Interviewer: The target is UPF0145 protein BC_1012 from Bacillus cereus: MIVTTTSGIQGKEIIEYIDIVNGEAIMGANIVRDLFASVRDVVGGRAGSYESKLKEARDIAMDEMKELAKQKGANAIVGVDVDYEVVRDGMLMVAVSGTAVRI

The starting antibody Fv, numbered sequentially along each chain, is: VH: QVQLVQSGAEVKKPGSSVKVSCKASGGKYKSYSISWVRQAPGQGLEYLGEVDLSFGLTNYNKKFKGRVTITADKSTSTAYMELSSLRSEDTAVYYCARSDSIGSYSWRGFEYWGQGTMVTVSS VL: DVVMTQSPLSLPVTLGQPASISCRSSQSLSYFRGILFLNWFQQRPGQSPRRLIYKGSIRDSGVPDRFSGSGSGTDFTLKISRVEAEDVGVYYCMQTLSKVPTFGQGTKLEIK

Where do they meet?

Designer: Along a largely acidic target helix bearing K53, E56, I60, D63 and E64, and across strands bearing E24, I26, E85 and V87. I'll label antibody residues heavy-chain or light-chain; unlabelled ones are the target's. All structures and outcomes here are computed predictions, untested by experiment.

Interviewer: The first round is heavy-chain F55W with light-chain F32K/R33N. The original residues touch I31 and K53, pack against E85, V87 and M93, and salt-bridge D83 and E85, respectively. Which way does predicted affinity move?

Designer: Downward, so the starting design remains the incumbent. Tryptophan adds Y50 and lysine pairs with E85, but losing the light-chain hydrophobic packing and arginine bridges probably costs more.

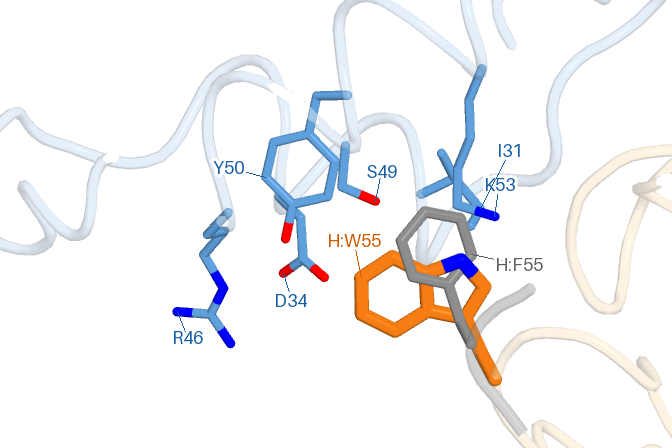
Heavy-chain F55W near I31, Y50 and K53, with the old side chain gray, the new orange and target residues blue. In every panel, a dashed line is a polar contact in that particular model; some don't hold up in repeat predictions, and the text doesn't count them.

Interviewer: In CDR-H1, heavy-chain Y29 touches D59, I60 and D63, while heavy-chain S31 hydrogen-bonds K53 and E56. Would Y29F/S31N bind any differently?

Designer: Yes, slightly more strongly in the prediction, making it the incumbent. Phenylalanine gives up a hydrogen bond to D63, but both new residues pack against E56, perhaps fitting the helix more closely.

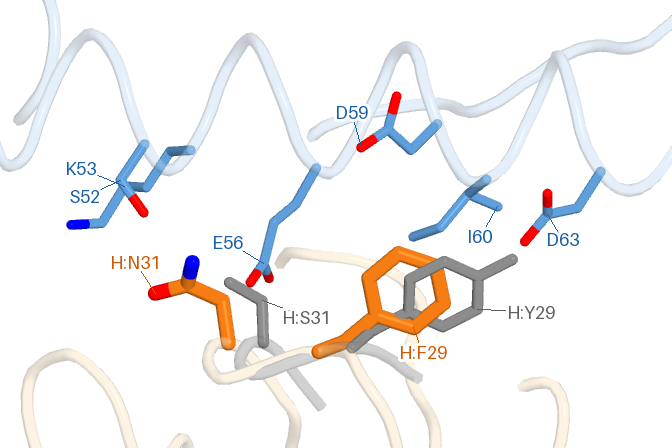
Heavy-chain Y29F/S31N near E56, D59 and I60.

Interviewer: Next comes heavy-chain L57K/D100Y/R108Y with light-chain S57Q. The leucine rests on N30 and I31, the aspartate grazes I60, and the others lack stable contacts. Is the expected effect positive, negative or null?

Designer: Positive, and all four carry forward. Heavy-chain Y100 packs against I60, while heavy-chain Y108 meets A25 and hydrogen-bonds the I26 backbone. The other two hardly engage, so the rings covering nonpolar surface may explain it, though neither is tested alone.

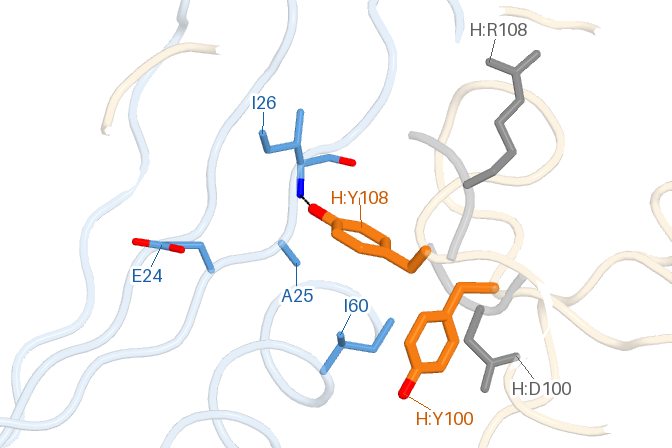
Heavy-chain D100Y/R108Y near A25, I26 and I60.

Interviewer: Light-chain K55 bridges E24 and E64, and light-chain S61 brushes E67. What happens with K55P/S61E?

Designer: Predicted binding gets far weaker, and no reliable pose emerges. Removing a positive charge between two glutamates is a plausible cause, as is proline distorting the loop.

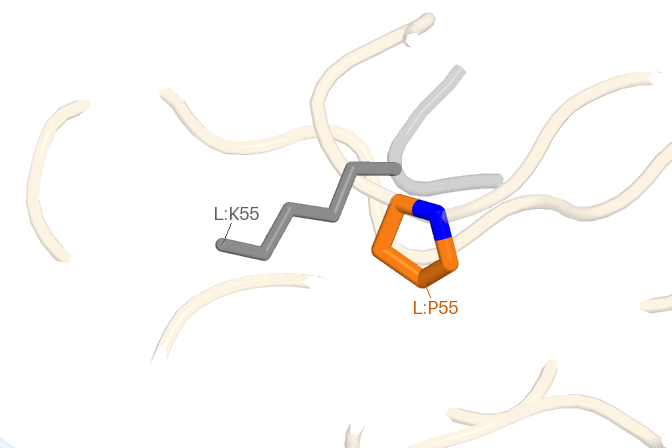
Light-chain K55P, with the earlier binder overlaid on the new pose.

Interviewer: Take heavy-chain K30D with light-chain T96S/L97F. Only the lysine has a steady contact, through its backbone to E56. Where does modelled affinity go?

Designer: Downward. The backbone bond survives and phenylalanine reaches R88, but aspartate sits near E56, where like charges probably repel.

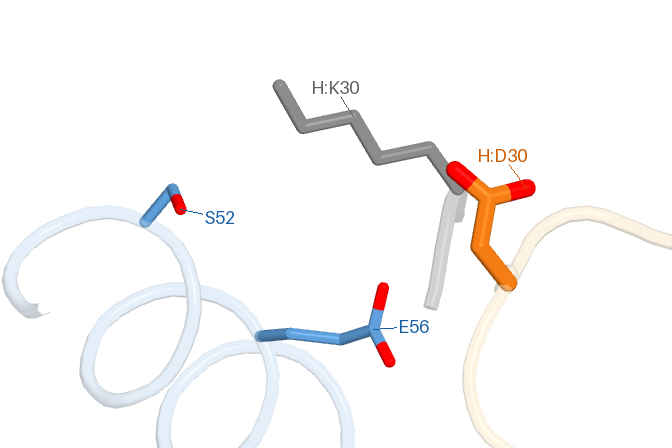
Heavy-chain K30D near S52 and E56.

Interviewer: Consider heavy-chain K30Y/F55E/I102L with light-chain S61K. In order, the old residues contact E56; S49, Y50 and K53; G28, A57 and I60; and, faintly, E67. Would binding differ?

Designer: Yes, it's predicted to be weaker. Leucine preserves isoleucine's contacts, but tyrosine loses E56, glutamate holds only S49, and the new lysine approaches the like-charged K70. Reduced contact along the helix likely matters.

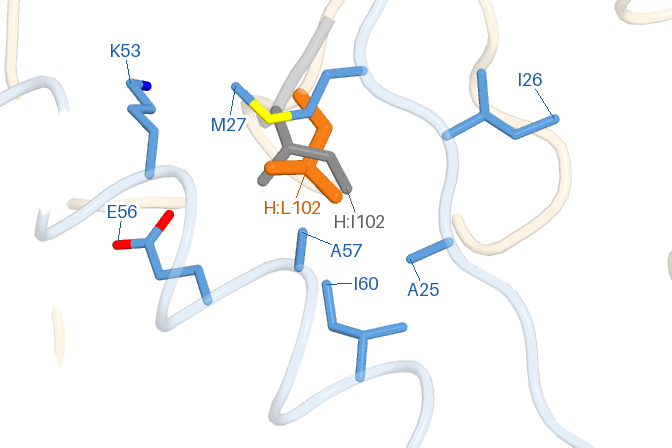
Heavy-chain I102L near M27, A57 and I60.

Interviewer: What about heavy-chain K30D/N31S/Y108Q with light-chain Y31D? The first two hold E56, the heavy-chain tyrosine touches A25 and I26, and the light-chain tyrosine covers I26, R88 and M91. Positive, negative or null?

Designer: Strongly negative in the model, with a shifted pose. Heavy-chain D30 pairs with K53 and glutamine bonds to E64, but these polar contacts apparently cannot replace two rings against the strands.

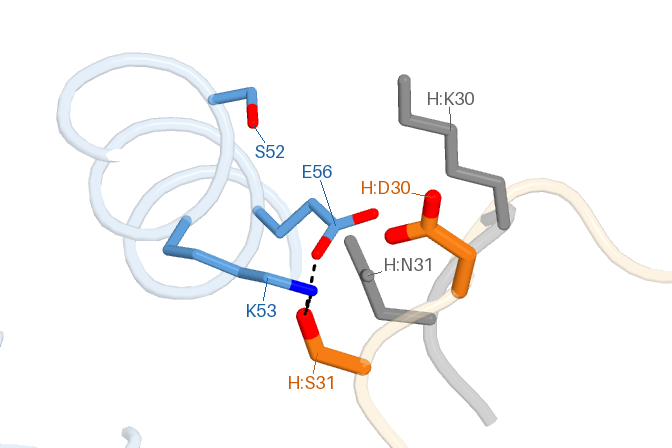
Heavy-chain K30D/N31S near S52, K53 and E56.

Interviewer: Now heavy-chain I102D with light-chain R33Y/F37I. Isoleucine contacts G28, A57 and I60, arginine meets E85 and M93, and phenylalanine has no lasting partner. What happens to binding?

Designer: It's predicted to improve, giving a new incumbent. Aspartate lies against G28 and I31, tyrosine hydrogen-bonds E85 while retaining M93, and light-chain I37 stays unengaged. Tyrosine may suit that mixed polar and greasy patch, but the contacts don't single out a cause.

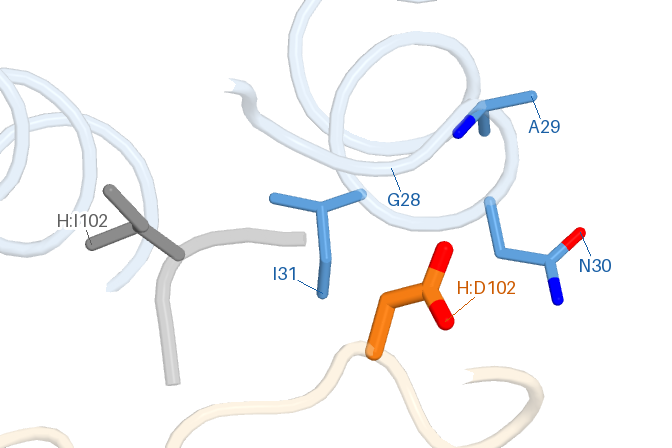
Heavy-chain I102D near G28 and I31, with the earlier binder overlaid on the new pose.

Interviewer: Heavy-chain W107 touches M91, heavy-chain Y108 holds A25 and I26, and light-chain S61 skims E67. Which way does affinity move with heavy-chain W107M/Y108V and light-chain S61Y?

Designer: Downward, by prediction. Methionine finds I26, but the other replacements scarcely reach the target. The smaller CDR-H3 side chains probably cover the strands less well.

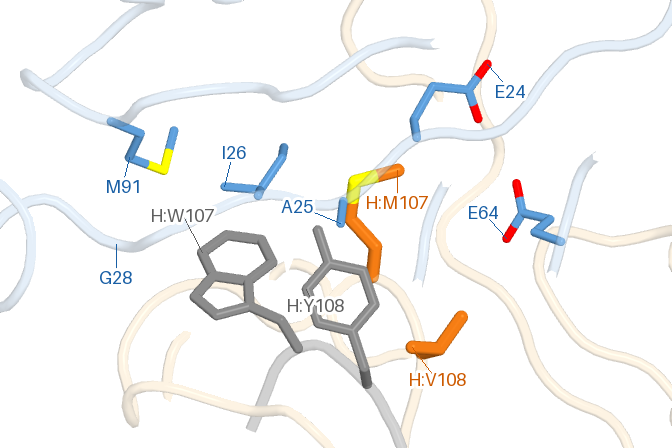
Heavy-chain W107M/Y108V near A25, I26 and M91.

Interviewer: Would heavy-chain D102I/Y108E bind differently, replacing the aspartate at G28 and I31 and that same tyrosine?

Designer: Yes, more weakly in the model. Isoleucine regains A57 and I60, but glutamate lands near E64, likely trading ring packing for repulsion.

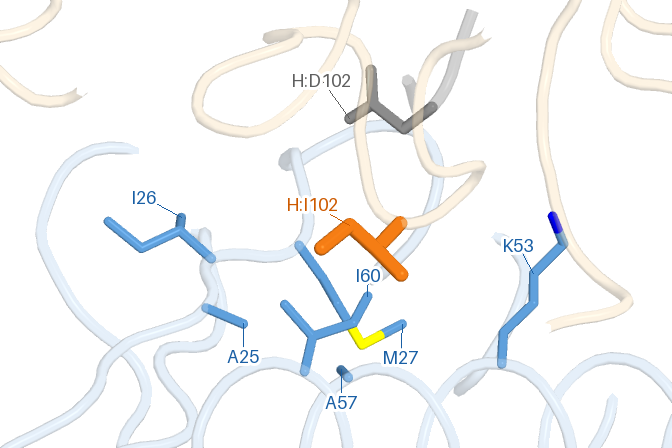
Heavy-chain D102I near M27, A57 and I60, with the earlier binder overlaid on the new pose.

Interviewer: Try heavy-chain F29W/Y100M with light-chain Y31V/I35H. Both heavy-chain rings touch I60, the light-chain tyrosine covers I26 and M91, and isoleucine meets E24. Is the computed effect positive, negative or null?

Designer: Very negative. The pose moves, and of the four only histidine keeps steady contact, bonding to E24. Disturbing three aromatic contacts together may unseat the antibody.

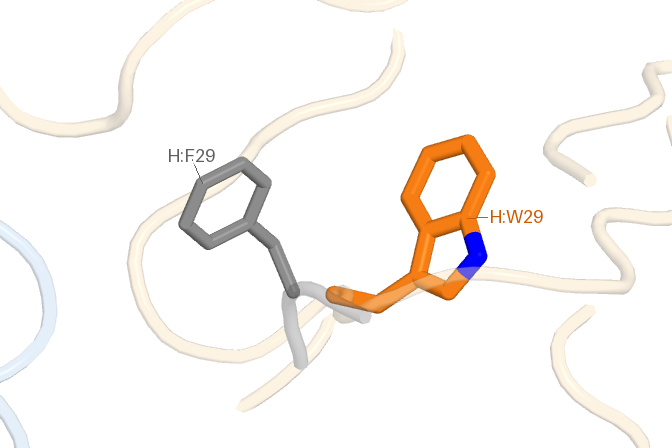
Heavy-chain F29W, with the earlier binder overlaid on the new pose.

Interviewer: What happens with light-chain Y31Q/I58H, changing that tyrosine over I26 and M91 and an isoleucine against E64 and L68?

Designer: Predicted binding is roughly unchanged, and the incumbent stays. Glutamine hydrogen-bonds R88 and histidine retains E64, so the new bond may offset lost packing.

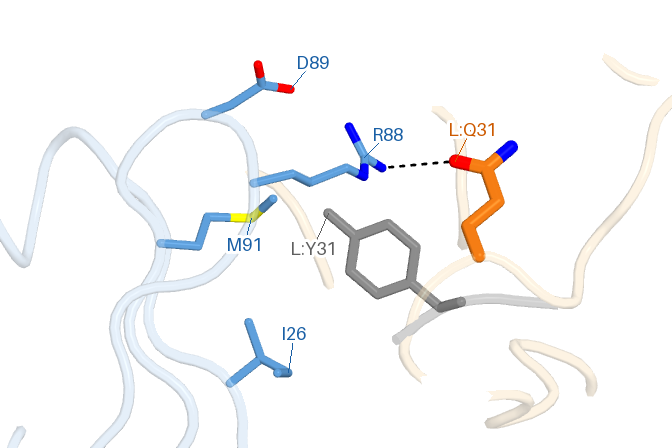
Light-chain Y31Q near I26, R88 and M91.

Interviewer: Next is heavy-chain F29Y/D102I with light-chain Y31D/Q57S. Phenylalanine lines the helix, aspartate meets G28 and I31, tyrosine covers I26 and M91, and glutamine is free. Where does predicted affinity head?

Designer: Sharply downward. The heavy-chain replacements gain contacts, including D63 and A57, but light-chain D31 only grazes I26. Unlike glutamine there, aspartate may be too short to compensate for the ring.

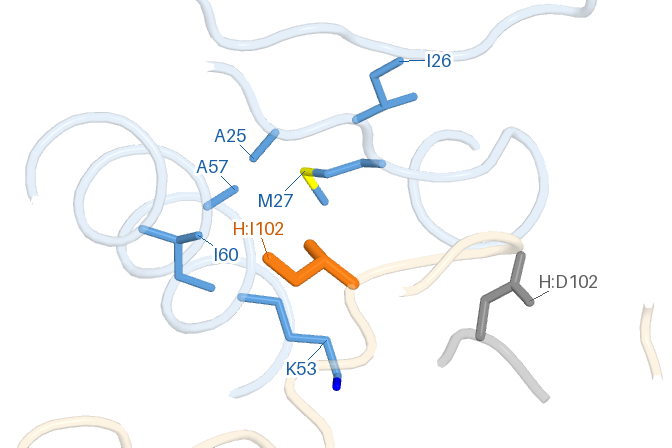
Heavy-chain D102I near M27, A57 and I60, with the earlier binder overlaid on the new pose.

Interviewer: Heavy-chain F29Y/D52S/K57I/Y105E changes that phenylalanine, the salt-bridge partners of K53 and D34, and an unengaged tyrosine. Would binding differ?

Designer: Yes, it's expected to be far weaker. Losing both bridges could be responsible, but the pose is too uncertain to tell.

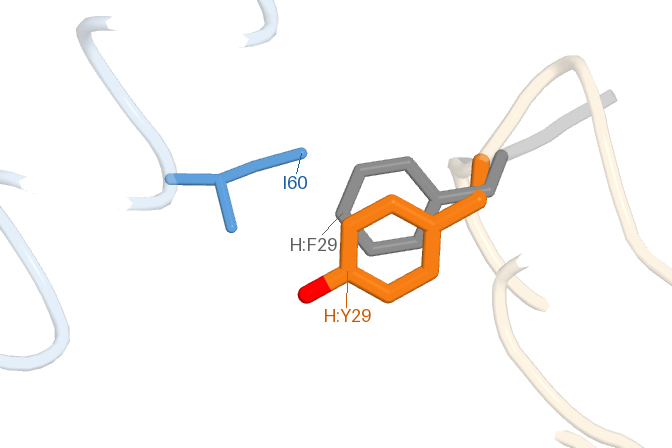
Heavy-chain F29Y near I60, with the earlier binder overlaid on the new pose.

Interviewer: Heavy-chain F29 lies across E56, D59 and I60, and heavy-chain N31 hydrogen-bonds S52 and E56. Is F29K/N31L positive, negative or null?

Designer: Strongly negative, as modelled. Lysine touches only E56, and leucine packs but cannot make side-chain hydrogen bonds. Positive charge seems no substitute for fit on this acidic helix.

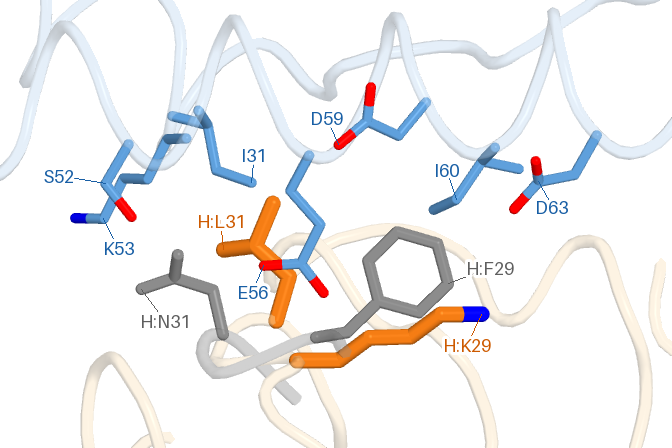
Heavy-chain F29K/N31L near S52, E56 and I60.

Interviewer: Take heavy-chain N31S/S104G with light-chain F32K/I35F. The originals contact S52, K53 and E56; N30; V87 and R88; and E24. What happens?

Designer: Predicted binding weakens greatly. Serine bonds to K53 and the new phenylalanine finds M93, but glycine hardly reaches N30 and lysine disengages. Lost V87 packing may contribute, as with the earlier light-chain F32K mutation.

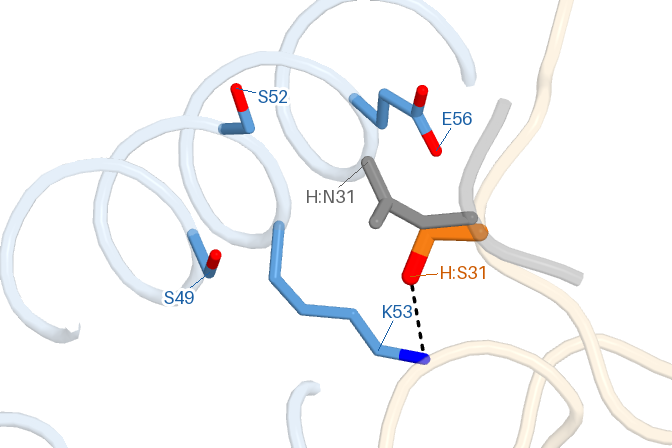
Heavy-chain N31S near S52, K53 and E56.

Interviewer: Heavy-chain N31E/S54D/F55T replaces that asparagine, a serine brushing K53, and the ring against S49, Y50 and K53. Which way does computed affinity move?

Designer: Steeply downward, and the pose changes. Glutamate pairs with K53 but sits near E56, while the other two make no stable contact. Repulsion and lost packing probably combine.

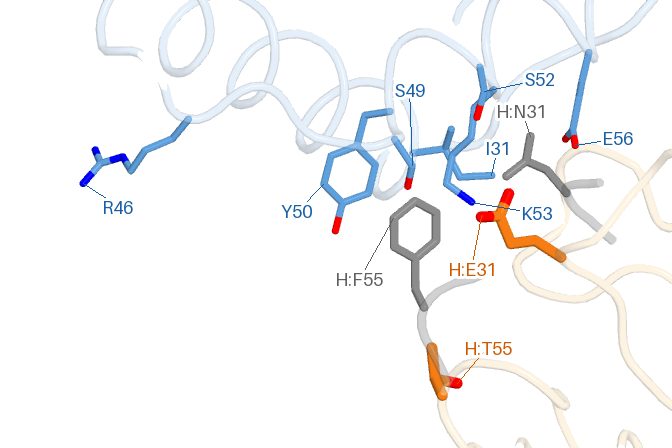
Heavy-chain N31E/F55T near Y50, K53 and E56.

Interviewer: Would heavy-chain N31S/D102I with light-chain Y33N bind differently? Asparagine holds S52 and E56, aspartate meets G28 and I31, and tyrosine spans E85 and M93.

Designer: Yes, more weakly by prediction. Serine bonds to K53 and E56, and isoleucine packs against M27, I31 and A57, but light-chain N33 seems too short to reach the strands.

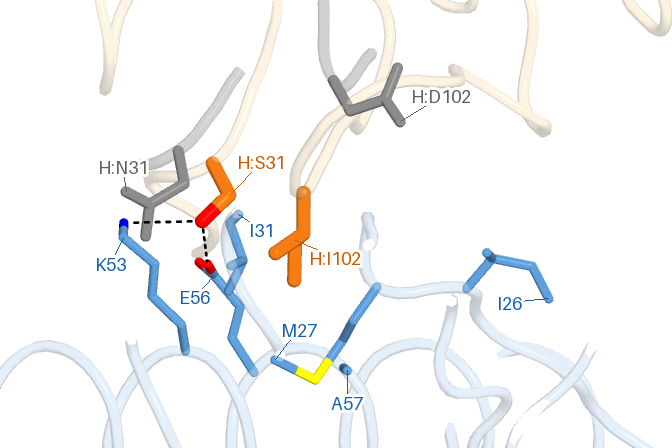
Heavy-chain N31S/D102I near M27, K53 and E56, with the earlier binder overlaid on the new pose.

Interviewer: And heavy-chain F29Y/N31S with light-chain Y33N/I35L? The first pair grips the helix around E56; the second touches E85, M93 and E24. Positive, negative or null?

Designer: Negative in the model. Tyrosine regains D63, but serine misses S52, asparagine disengages, and leucine only skims E24 and I26. Thinner strand contact again seems a likely cost.

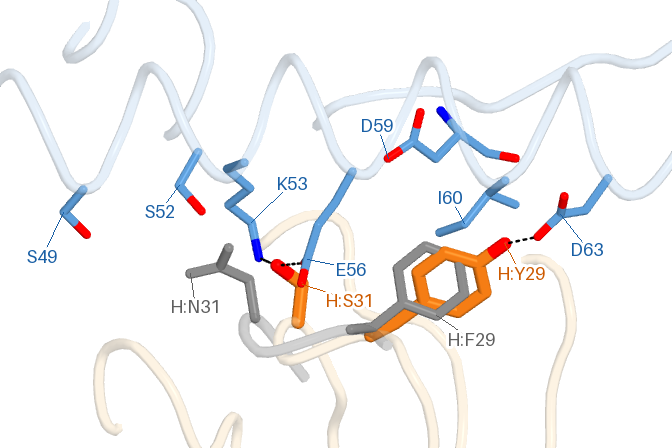
Heavy-chain F29Y/N31S near E56, D59 and D63.

Interviewer: Which design comes out best?

Designer: The round-eight incumbent, carrying heavy-chain Y29F/S31N/L57K/D100Y/I102D/R108Y and light-chain R33Y/F37I/S57Q. It is predicted to bind far better than the start, with moderate confidence in its interface: VH: QVQLVQSGAEVKKPGSSVKVSCKASGGKFKNYSISWVRQAPGQGLEYLGEVDLSFGKTNYNKKFKGRVTITADKSTSTAYMELSSLRSEDTAVYYCARSYSDGSYSWYGFEYWGQGTMVTVSS VL: DVVMTQSPLSLPVTLGQPASISCRSSQSLSYFYGILILNWFQQRPGQSPRRLIYKGQIRDSGVPDRFSGSGSGTDFTLKISRVEAEDVGVYYCMQTLSKVPTFGQGTKLEIK

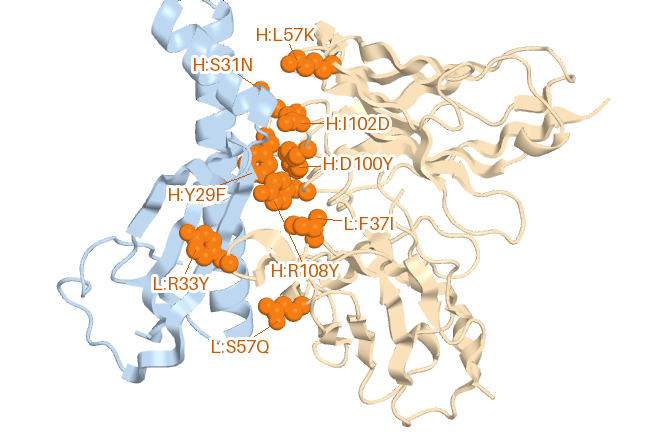
The final complex, with the target pale blue, the binder pale orange and mutated side chains as orange spheres.

Interviewer: So what does this target want?

Designer: The predictions favor aromatic coverage: heavy-chain F29, F55 and Y100 along the helix, with heavy-chain W107 and Y108 and light-chain F32 and Y33 over the strands. They also favor hydrogen bonding from heavy-chain N31, and matched charges: heavy-chain K28, D52 and K57 facing D63, K53 and D34, and light-chain K55 between E24 and E64. Light-chain position 31 appears to accept tyrosine or glutamine.

They disfavor acids beside E56 or E64, and most swaps of contacting rings for small or charged residues. Because the mutations come in groups, each preference remains an inference.